# A helical minibinder for a protein-tyrosine kinase

A tyrosine sits in the middle of the target site, on a short helix between a pair of glutamines and a phenylalanine. The target is a sequence from a vertebrate non-specific protein-tyrosine kinase, possibly a single domain, and the binder is a helical miniprotein of 63 residues. All structures here are computed, and the effect of each mutation is inferred from the modelled interface, not measured.

Target sequence: MQCEEGTEWLLELLMEVQLQQYFLRIRDDLNVTRLSHFDYVKNEDLEKIGMGRPGQRRLWEAVKRRKAMCKRNNFLTENGQKTS

Starting binder sequence: PSAREVRREMAEFLRKRGYNYESLSPRIQLYLLQDPEFVRMLRMLEEAINREIEEEERRRRQQ

Structure prediction before any mutation:
């Protein structure tokens, strides 16, 4: 997946959990342009943009899954020299 | 309106533009998110789903 290219990854993440209507607000109001930026997002922020608790749970599950995938990819590219 | 009715409206909106609701790519969705009508329909869908969940919970408590 495109973990580092623009914000298409964010839209894909939101589509997986049917939250794509929040894409622009998450990107523009919450300033999420990289996956790690979710570390600074709170449930209260999500409620302010109109996301209910069922959606918040699905969002955080999707973020966790994508972080695990992206850590694996970054690890492989950064540590290619270590795995000799 | 029900979630089914909102999905039908969204499918018709997309059909008029040459799109298939069930196979939208992320790039097409990004383009459509610039259209306030599409965003409104997505919000209506979420609201309808939340109402149906609340109604189901209420019915289970009464039965």
């Amino acid at each position: 997946m495109q973990c580092e290219e623009g914000t298409e990854w964010l839209l894909e993440l939101l589509m997986e959990v049917q939250l794509q209507q929040y894409f622009l607000r998450i990107r523009d109001d919450l300033n999420v342009t990289r996956l790690s930026h979710f570390d600074y997002v709170k449930n209260e922020d999500l409620e302010k943009i109109g996301m209910g608790r069922p959606g918040q749970r699905r969002l955080w599950e999707a973020v966790k899954r994508r972080k695990a995938m992206c850590k694996r990819n970054n690890f492989l590219t950064e540590n290619g020299q270590k795995t000799s | 309106p029900s979630a089914r009715e909102v999905r039908r409206e969204m499918a018709e909106f997309l059909r008029k533009r040459g799109y298939n609701y069930e196979s939208l790519s992320p790039r097409i969705q990004l383009y459509l998110l610039q259209d306030p009508e599409f965003v409104r329909m997505l919000r209506m869908l979420e609201e309808a789903i939340n109402r149906e969940i609340e109604e189901e919970e209420r019915r289970r408590r009464q039965q």

The starting binder meets the target with its second and third helices. On helix 2, P26 lies against target E8 and M15, Q29 against M15 and Q20, and both L30 and L33 against F23. On helix 3, L42 rests on target Q20 and Q21, R43 sits near R25, and E46 reaches Q21 and the central tyrosine, Y22. Each variant is made from the parent sequence, meaning the best design so far, and is compared with it. Mutations always refer to binder positions.

## The two contact helices and the nearby loop

P26A/R43Y changes both contact helices and is predicted to bind better. In helix 2, A26 keeps the proline's contact with target E8 and lies against L11 instead of M15. In helix 3, R43 holds a positive charge close to target R25, whereas Y43 hydrogen bonds to that arginine and packs against Q21 and Y22.

Replacing a likely repulsion with a hydrogen bond and an aromatic surface is a plausible source of the gain, although this variant cannot separate the two mutations. Both are carried forward in the parent sequence.

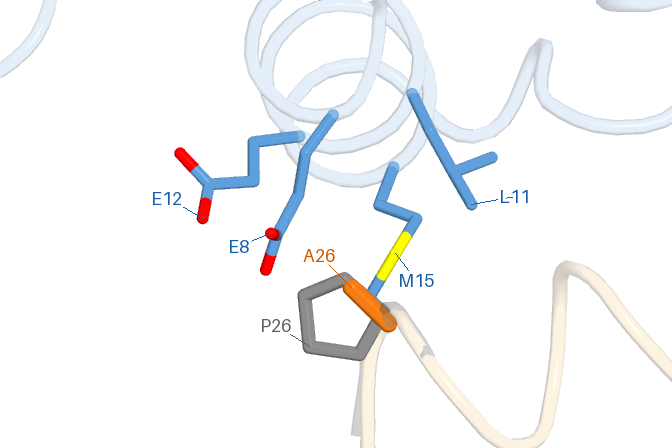
P26A is shown with the old side chain in gray, the new one in orange, and target E8, L11, E12 and M15 in blue. Throughout, dashed lines are the polar contacts of just the one model drawn; only those that persist from model to model count as bonds in the text.

L42D, in helix 3, is expected to be a far weaker binder. The parent's leucine rests against target Q20 and Q21, and with aspartate the binder has no reliable placement. Glutamines have polar tips, but their methylene groups offer a nonpolar surface to a leucine. A short, charged side chain probably covers that surface poorly and is costly to remove from water. L42 stays.

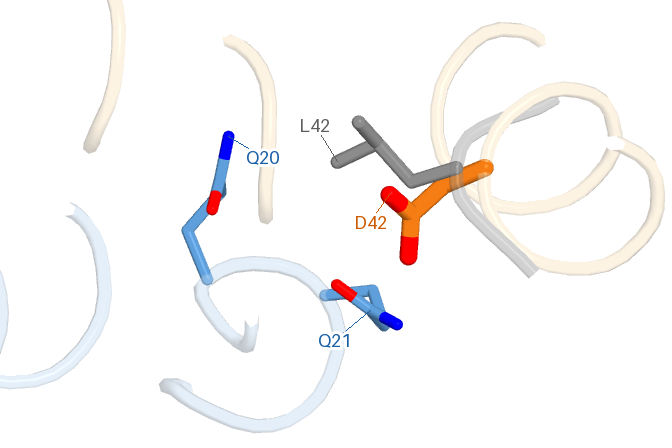
L42D is laid onto the parent's pose beside target Q20 and Q21.

With L24F/V39K, the design is predicted to bind worse. In the parent, loop residue L24 grazes target M15, and V39 on helix 3 grazes target Q21. Neither replacement keeps a consistent contact.

New interactions do appear elsewhere: a backbone hydrogen bond between binder L42 and target Q21, packing of binder I49 on target Q18, and a salt bridge from binder E57 to target R57. Given these gains, the contacts do not readily explain the decline. Neither mutation is kept.

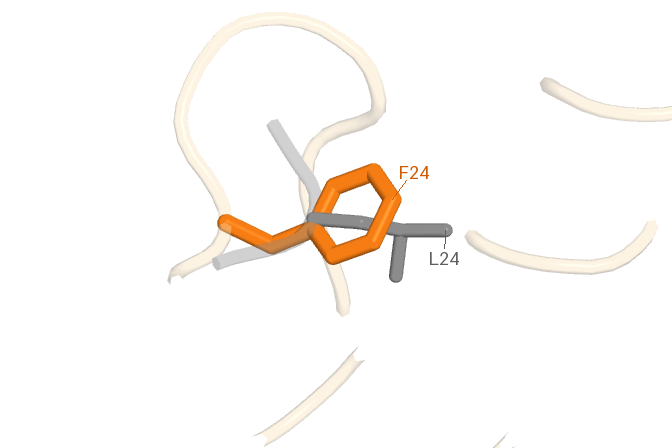
L24F is shown with no target residue near enough to draw.

## Helix 3 along target Q21, Y22 and P54

Y43S/N50V is predicted to bind much worse, and the parent sequence stands. Binder Y43 covers target Q21 and Y22 and bonds to R25, while N50, two turns along the helix, touches target P54. The variant gives no trustworthy complex to compare with these contacts. Serine retains a hydroxyl but lacks the ring that provides reach and packing, and valine puts a branched, nonpolar group in place of an amide. Either could contribute.

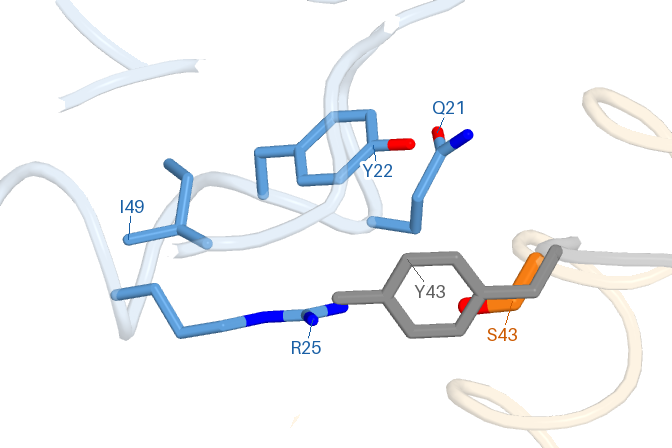
Y43S is shown with target Q21, Y22, R25 and I49.

For Y43F/E46P, the expectation is a far weaker binder. The parent's E46 hydrogen bonds to target Q21 and Y22 and also leans on Y22, but how the variant would dock is unresolved. Proline cannot reproduce the glutamate's bonds and tends to distort a helix, while phenylalanine lacks the hydroxyl that Y43 can offer target R25. The pair is dropped without revealing whether phenylalanine alone would be tolerated.

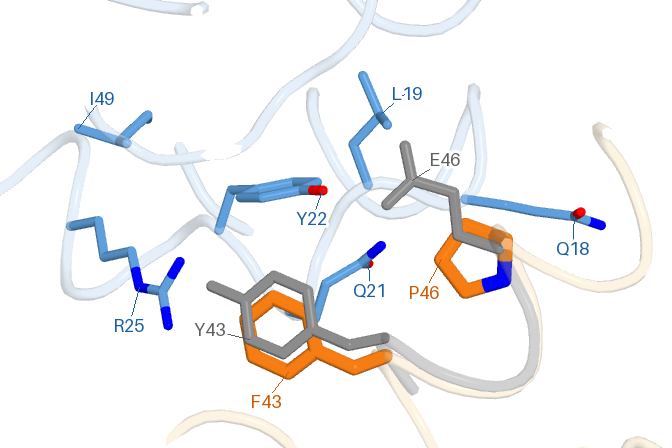
Y43F and E46P appear with target Q18, L19, Q21, Y22, R25 and I49.

N50D leaves predicted binding about the same. Aspartate is nearly the same shape as asparagine and sits against target P54 just as the amide does. This suggests that the contact accepts a negative charge without clearly profiting from it. The parent sequence keeps N50.

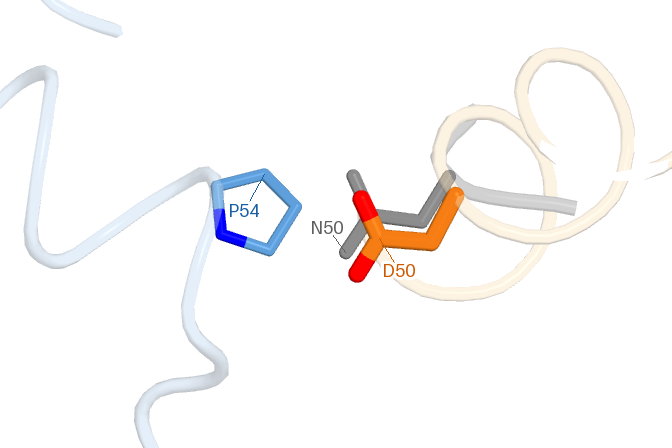
N50D is shown next to target P54.

L42I/E46D is expected to be a weaker binder. The parent's contacts from these positions to target Q20, Q21 and Y22 cannot be followed into the variant, whose position on the target is uncertain. Both mutations preserve chemical class but alter geometry: isoleucine branches closer to the backbone, and aspartate is a methylene shorter than glutamate. Shape or reach therefore seems to matter at one position or both, and the pair is set aside.

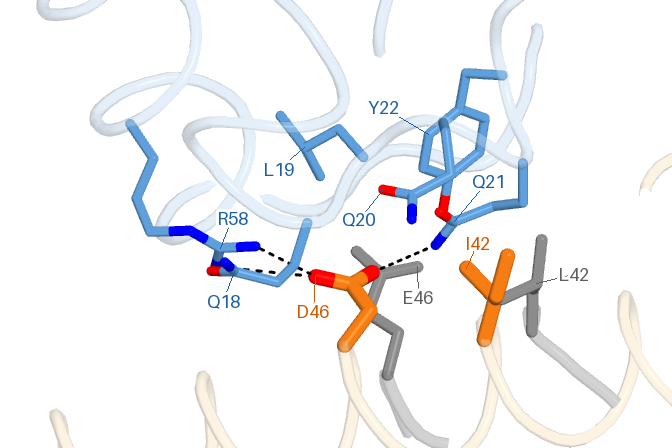
L42I and E46D are drawn with target Q18, L19, Q20, Q21, Y22 and R58.

E46M is predicted to bind far worse, and no dependable binding mode emerges. Methionine is long and flexible enough that it might still lie against target Y22, but it cannot stand in for a carboxylate in hydrogen bonds to Q21 and Y22. Length alone appears insufficient here, so glutamate remains.

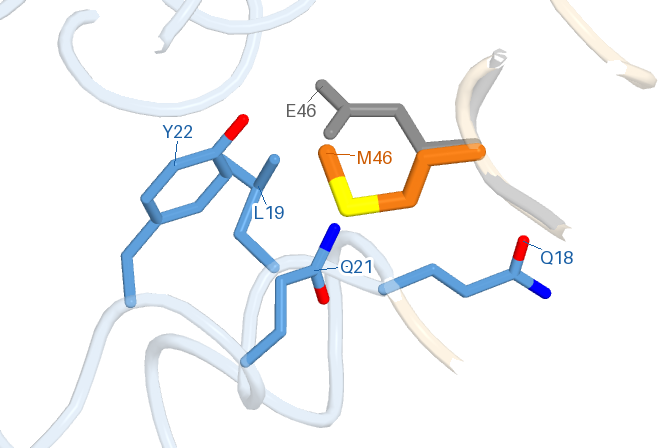
E46M is superimposed on the parent's pose near target Q18, L19, Q21 and Y22.

The S25I/N50R variant is expected to be a much weaker binder. In the parent, S25 brushes target M15 from the loop before helix 2, and N50 meets target P54. The variant cannot be placed with confidence. Isoleucine removes a hydroxyl that may stabilize the start of helix 2, and arginine brings bulk and positive charge toward a target helix carrying R57 and R58. Either explanation is possible, and both mutations are discarded.

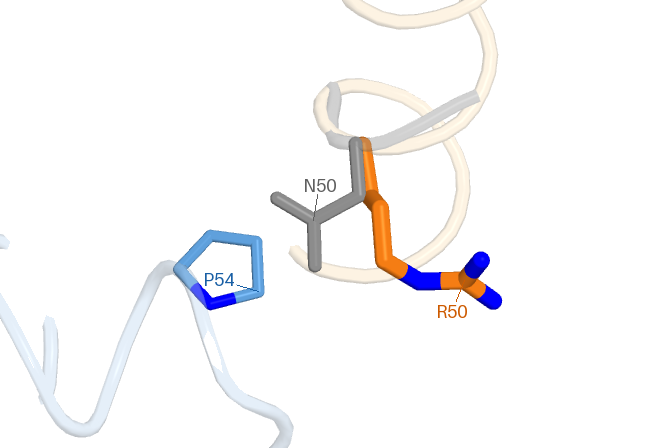
N50R is laid onto the parent's pose beside target P54.

With Y43W, the binder is predicted to bind worse. Tyrosine packs on target Q21 and Y22 and bonds to R25, whereas the tryptophan variant has no well-defined docking. The indole is larger, and its NH donates hydrogen bonds, making it a poor partner for an arginine. Being aromatic is apparently not enough, and Y43 is retained.

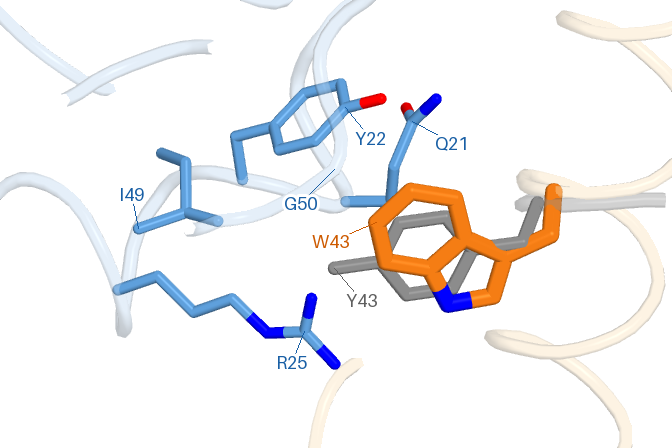
Y43W is shown among target Q21, Y22, R25, I49 and G50.

L42G is expected to give a far weaker binder. It removes the side chain that lies on target Q20 and Q21, and the modelled complex becomes unreliable. Glycine may also loosen helix 3. Since both glycine and aspartate cause large losses, missing nonpolar packing is a more general explanation than unwanted charge. The parent sequence is unchanged.

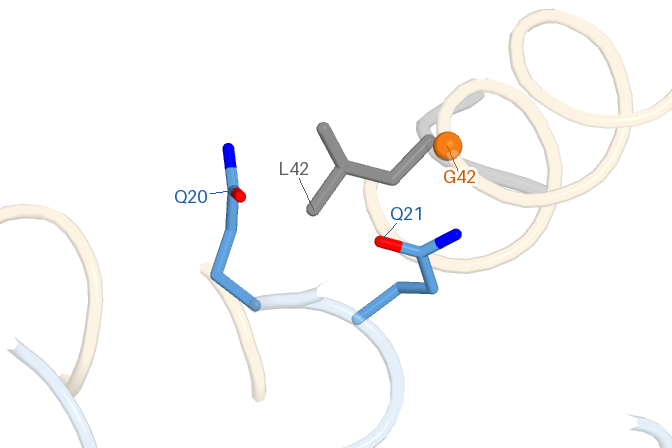
L42G appears beside target Q20 and Q21.

## The interface margins and the patch around target M15

I53A, farther along helix 3, is predicted to bind better. Neither isoleucine nor alanine makes a lasting contact with the target, and the hydrogen bond from binder Y43 to target R25 disappears in this model, so the contacts do not account for the gain. Alanine's preference for helices could help indirectly. I53A joins the parent sequence.

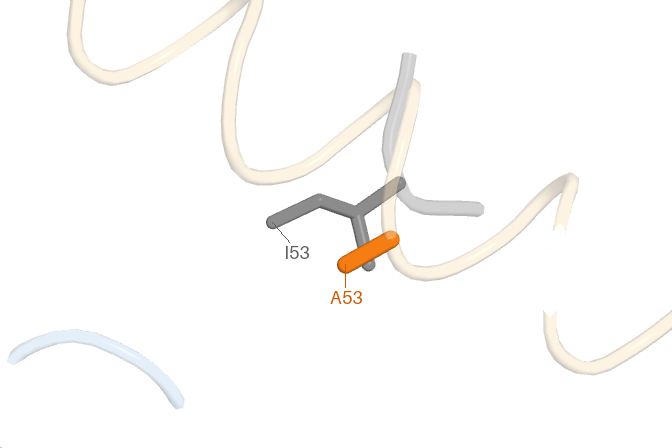
I53A is shown with no target residue within drawing distance.

Q29M/N50D is expected to be a stronger binder. On helix 2, Q29 touches target M15 and hydrogen bonds to Q20. M29 gives up that bond and packs across L11, M15 and Q20, a largely nonpolar surface that should suit a flexible, hydrophobic side chain. On helix 3, D50 keeps the contact with target P54.

N50D alone has little effect in an earlier parent, which points to methionine as the likelier contributor, although the backgrounds differ. Both mutations are carried forward.

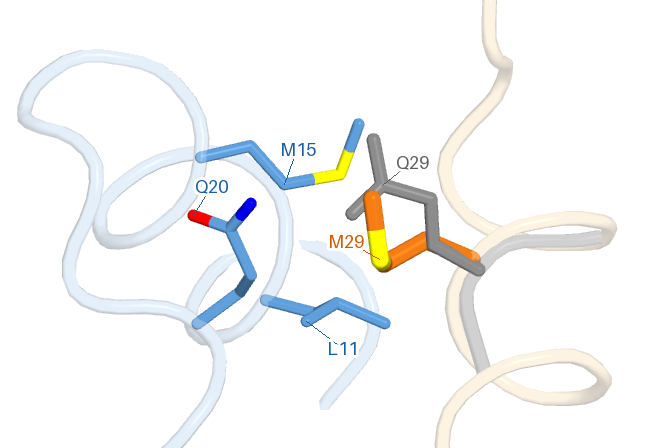
Q29M is shown with target L11, M15 and Q20.

The loop mutation S25T is predicted to bind better. Threonine, like serine, only skims target M15, so the contacts offer no explanation. Both residues can cap the start of a helix with their hydroxyl, which the isoleucine in S25I/N50R cannot, and threonine may hold this junction in a more favorable shape. T25 enters the parent sequence.

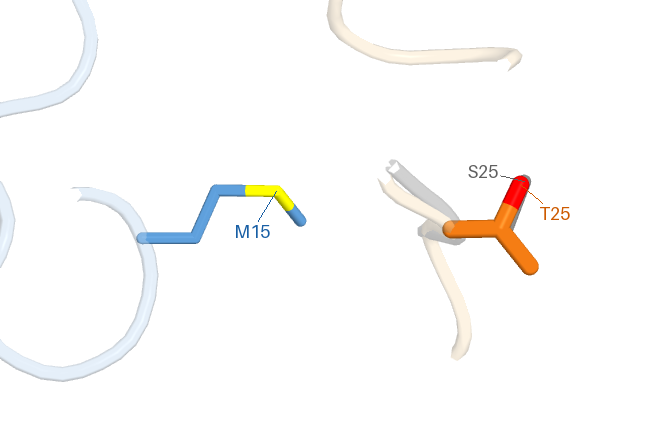
S25T is drawn next to target M15.

## Side chains around target Q20, Q21 and Y22

Y43G is expected to be a much weaker binder. In the current parent, Y43 lies on target Q21 and Y22 and again hydrogen bonds to R25. Glycine leaves only a glancing contact with Q21. Lost ring packing, perhaps with a less stable helix, probably matters more than the lost bond, since I53A is favored even with that bond absent. Tyrosine stays.

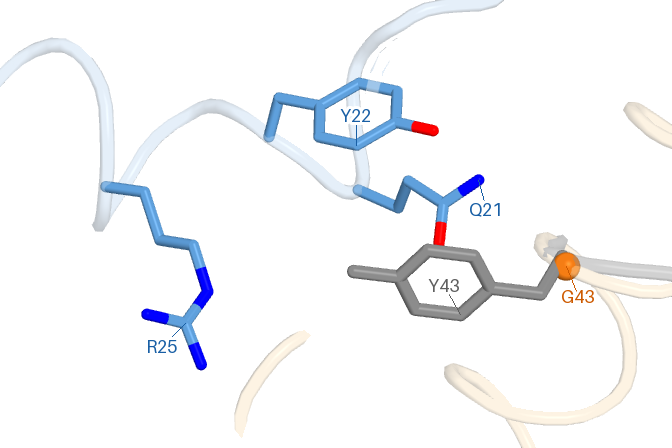
Y43G is shown with target Q21, Y22 and R25.

On its own, E46D is predicted to bind far worse. The glutamate's hydrogen bonds to target Q21 and Y22 and its packing on Y22 give way to a faint touch on Q21. The charge is unchanged, so the shorter reach is the likely cause. Taken with E46M, this suggests that the position needs both the length and the polar tip of glutamate, which is kept.

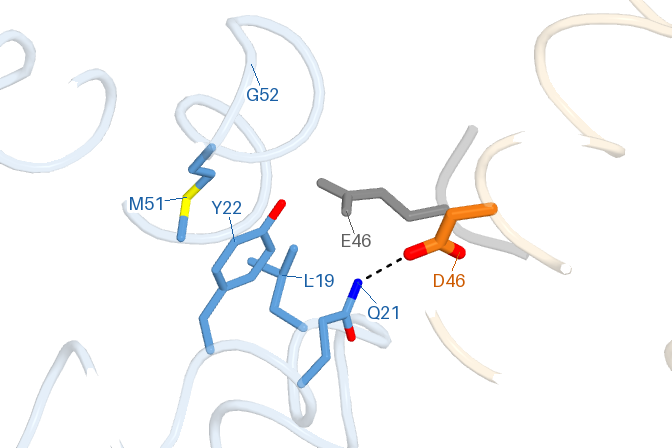
E46D appears with target L19, Q21, Y22, M51 and G52.

R15A/M29A is expected to make a weaker binder. Binder position 15, on helix 1, has no persistent target contact as either arginine or alanine. At position 29, alanine retains target M15 but loses the methionine's contacts with L11 and Q20. Reduced packing is the visible explanation, though an indirect effect of R15A cannot be excluded. Neither mutation is adopted.

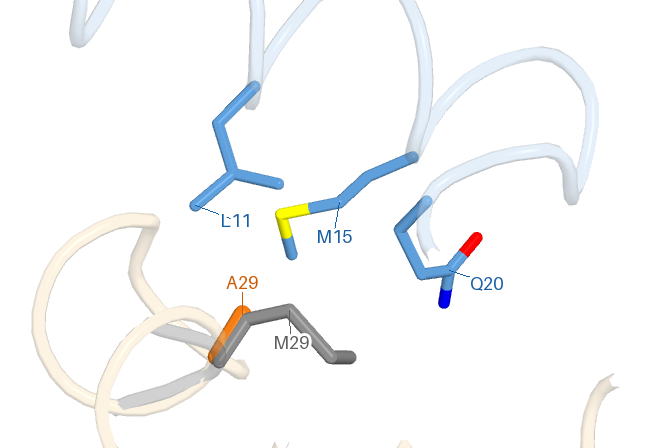
M29A is shown beside target L11, M15 and Q20.

## The whole interface

The best design overall is P26A/R43Y/I53A/Q29M/N50D/S25T. It is predicted to bind far better than the starting sequence, and its interface is modelled with confidence.

Final binder sequence: PSAREVRREMAEFLRKRGYNYESLTARIMLYLLQDPEFVRMLYMLEEAIDREAEEEERRRRQQ

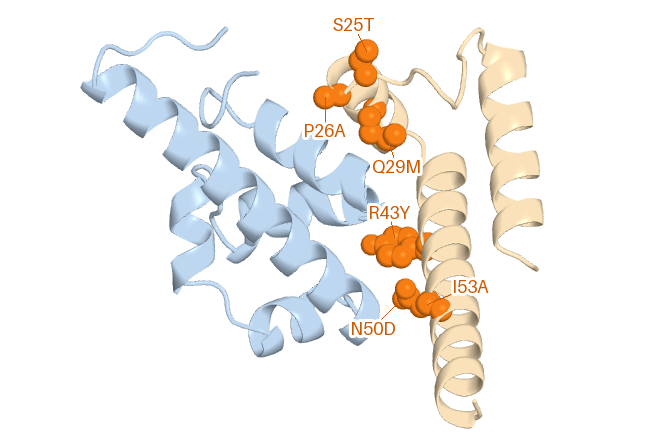
The final complex is shown with the target in pale blue, the binder in pale orange, and the side chains that differ from the start as orange spheres.

The predictions favor a binder whose helix 3 closely fits the target stretch from Q20 to R25. Binder position 42 calls for a leucine-like nonpolar side chain over target Q20 and Q21. Position 43 does best with tyrosine, which packs on Q21 and Y22 and can bond to R25. Position 46 calls for glutamate, long enough to hydrogen bond to Q21 and Y22. Position 50 accepts asparagine or aspartate against target P54. In the final model D50 also forms a salt bridge with target R58, although no variant isolates a benefit from it.

On helix 2, the predictions favor a nonpolar face: A26 against target E8 and L11, M29 across L11, M15 and Q20, and the unvaried L30 and L33 on L11 and F23. Binder T25 and A53 are also preferred, despite little or no contact with the target.

The clearest changes to avoid in the binder are glycine or aspartate at 42, glycine or tryptophan at 43, and a shorter or nonpolar side chain at 46. Paired mutations also argue, less firmly, against proline within helix 3, alanine at 29, and arginine at 43 or 50, near the target's own arginines.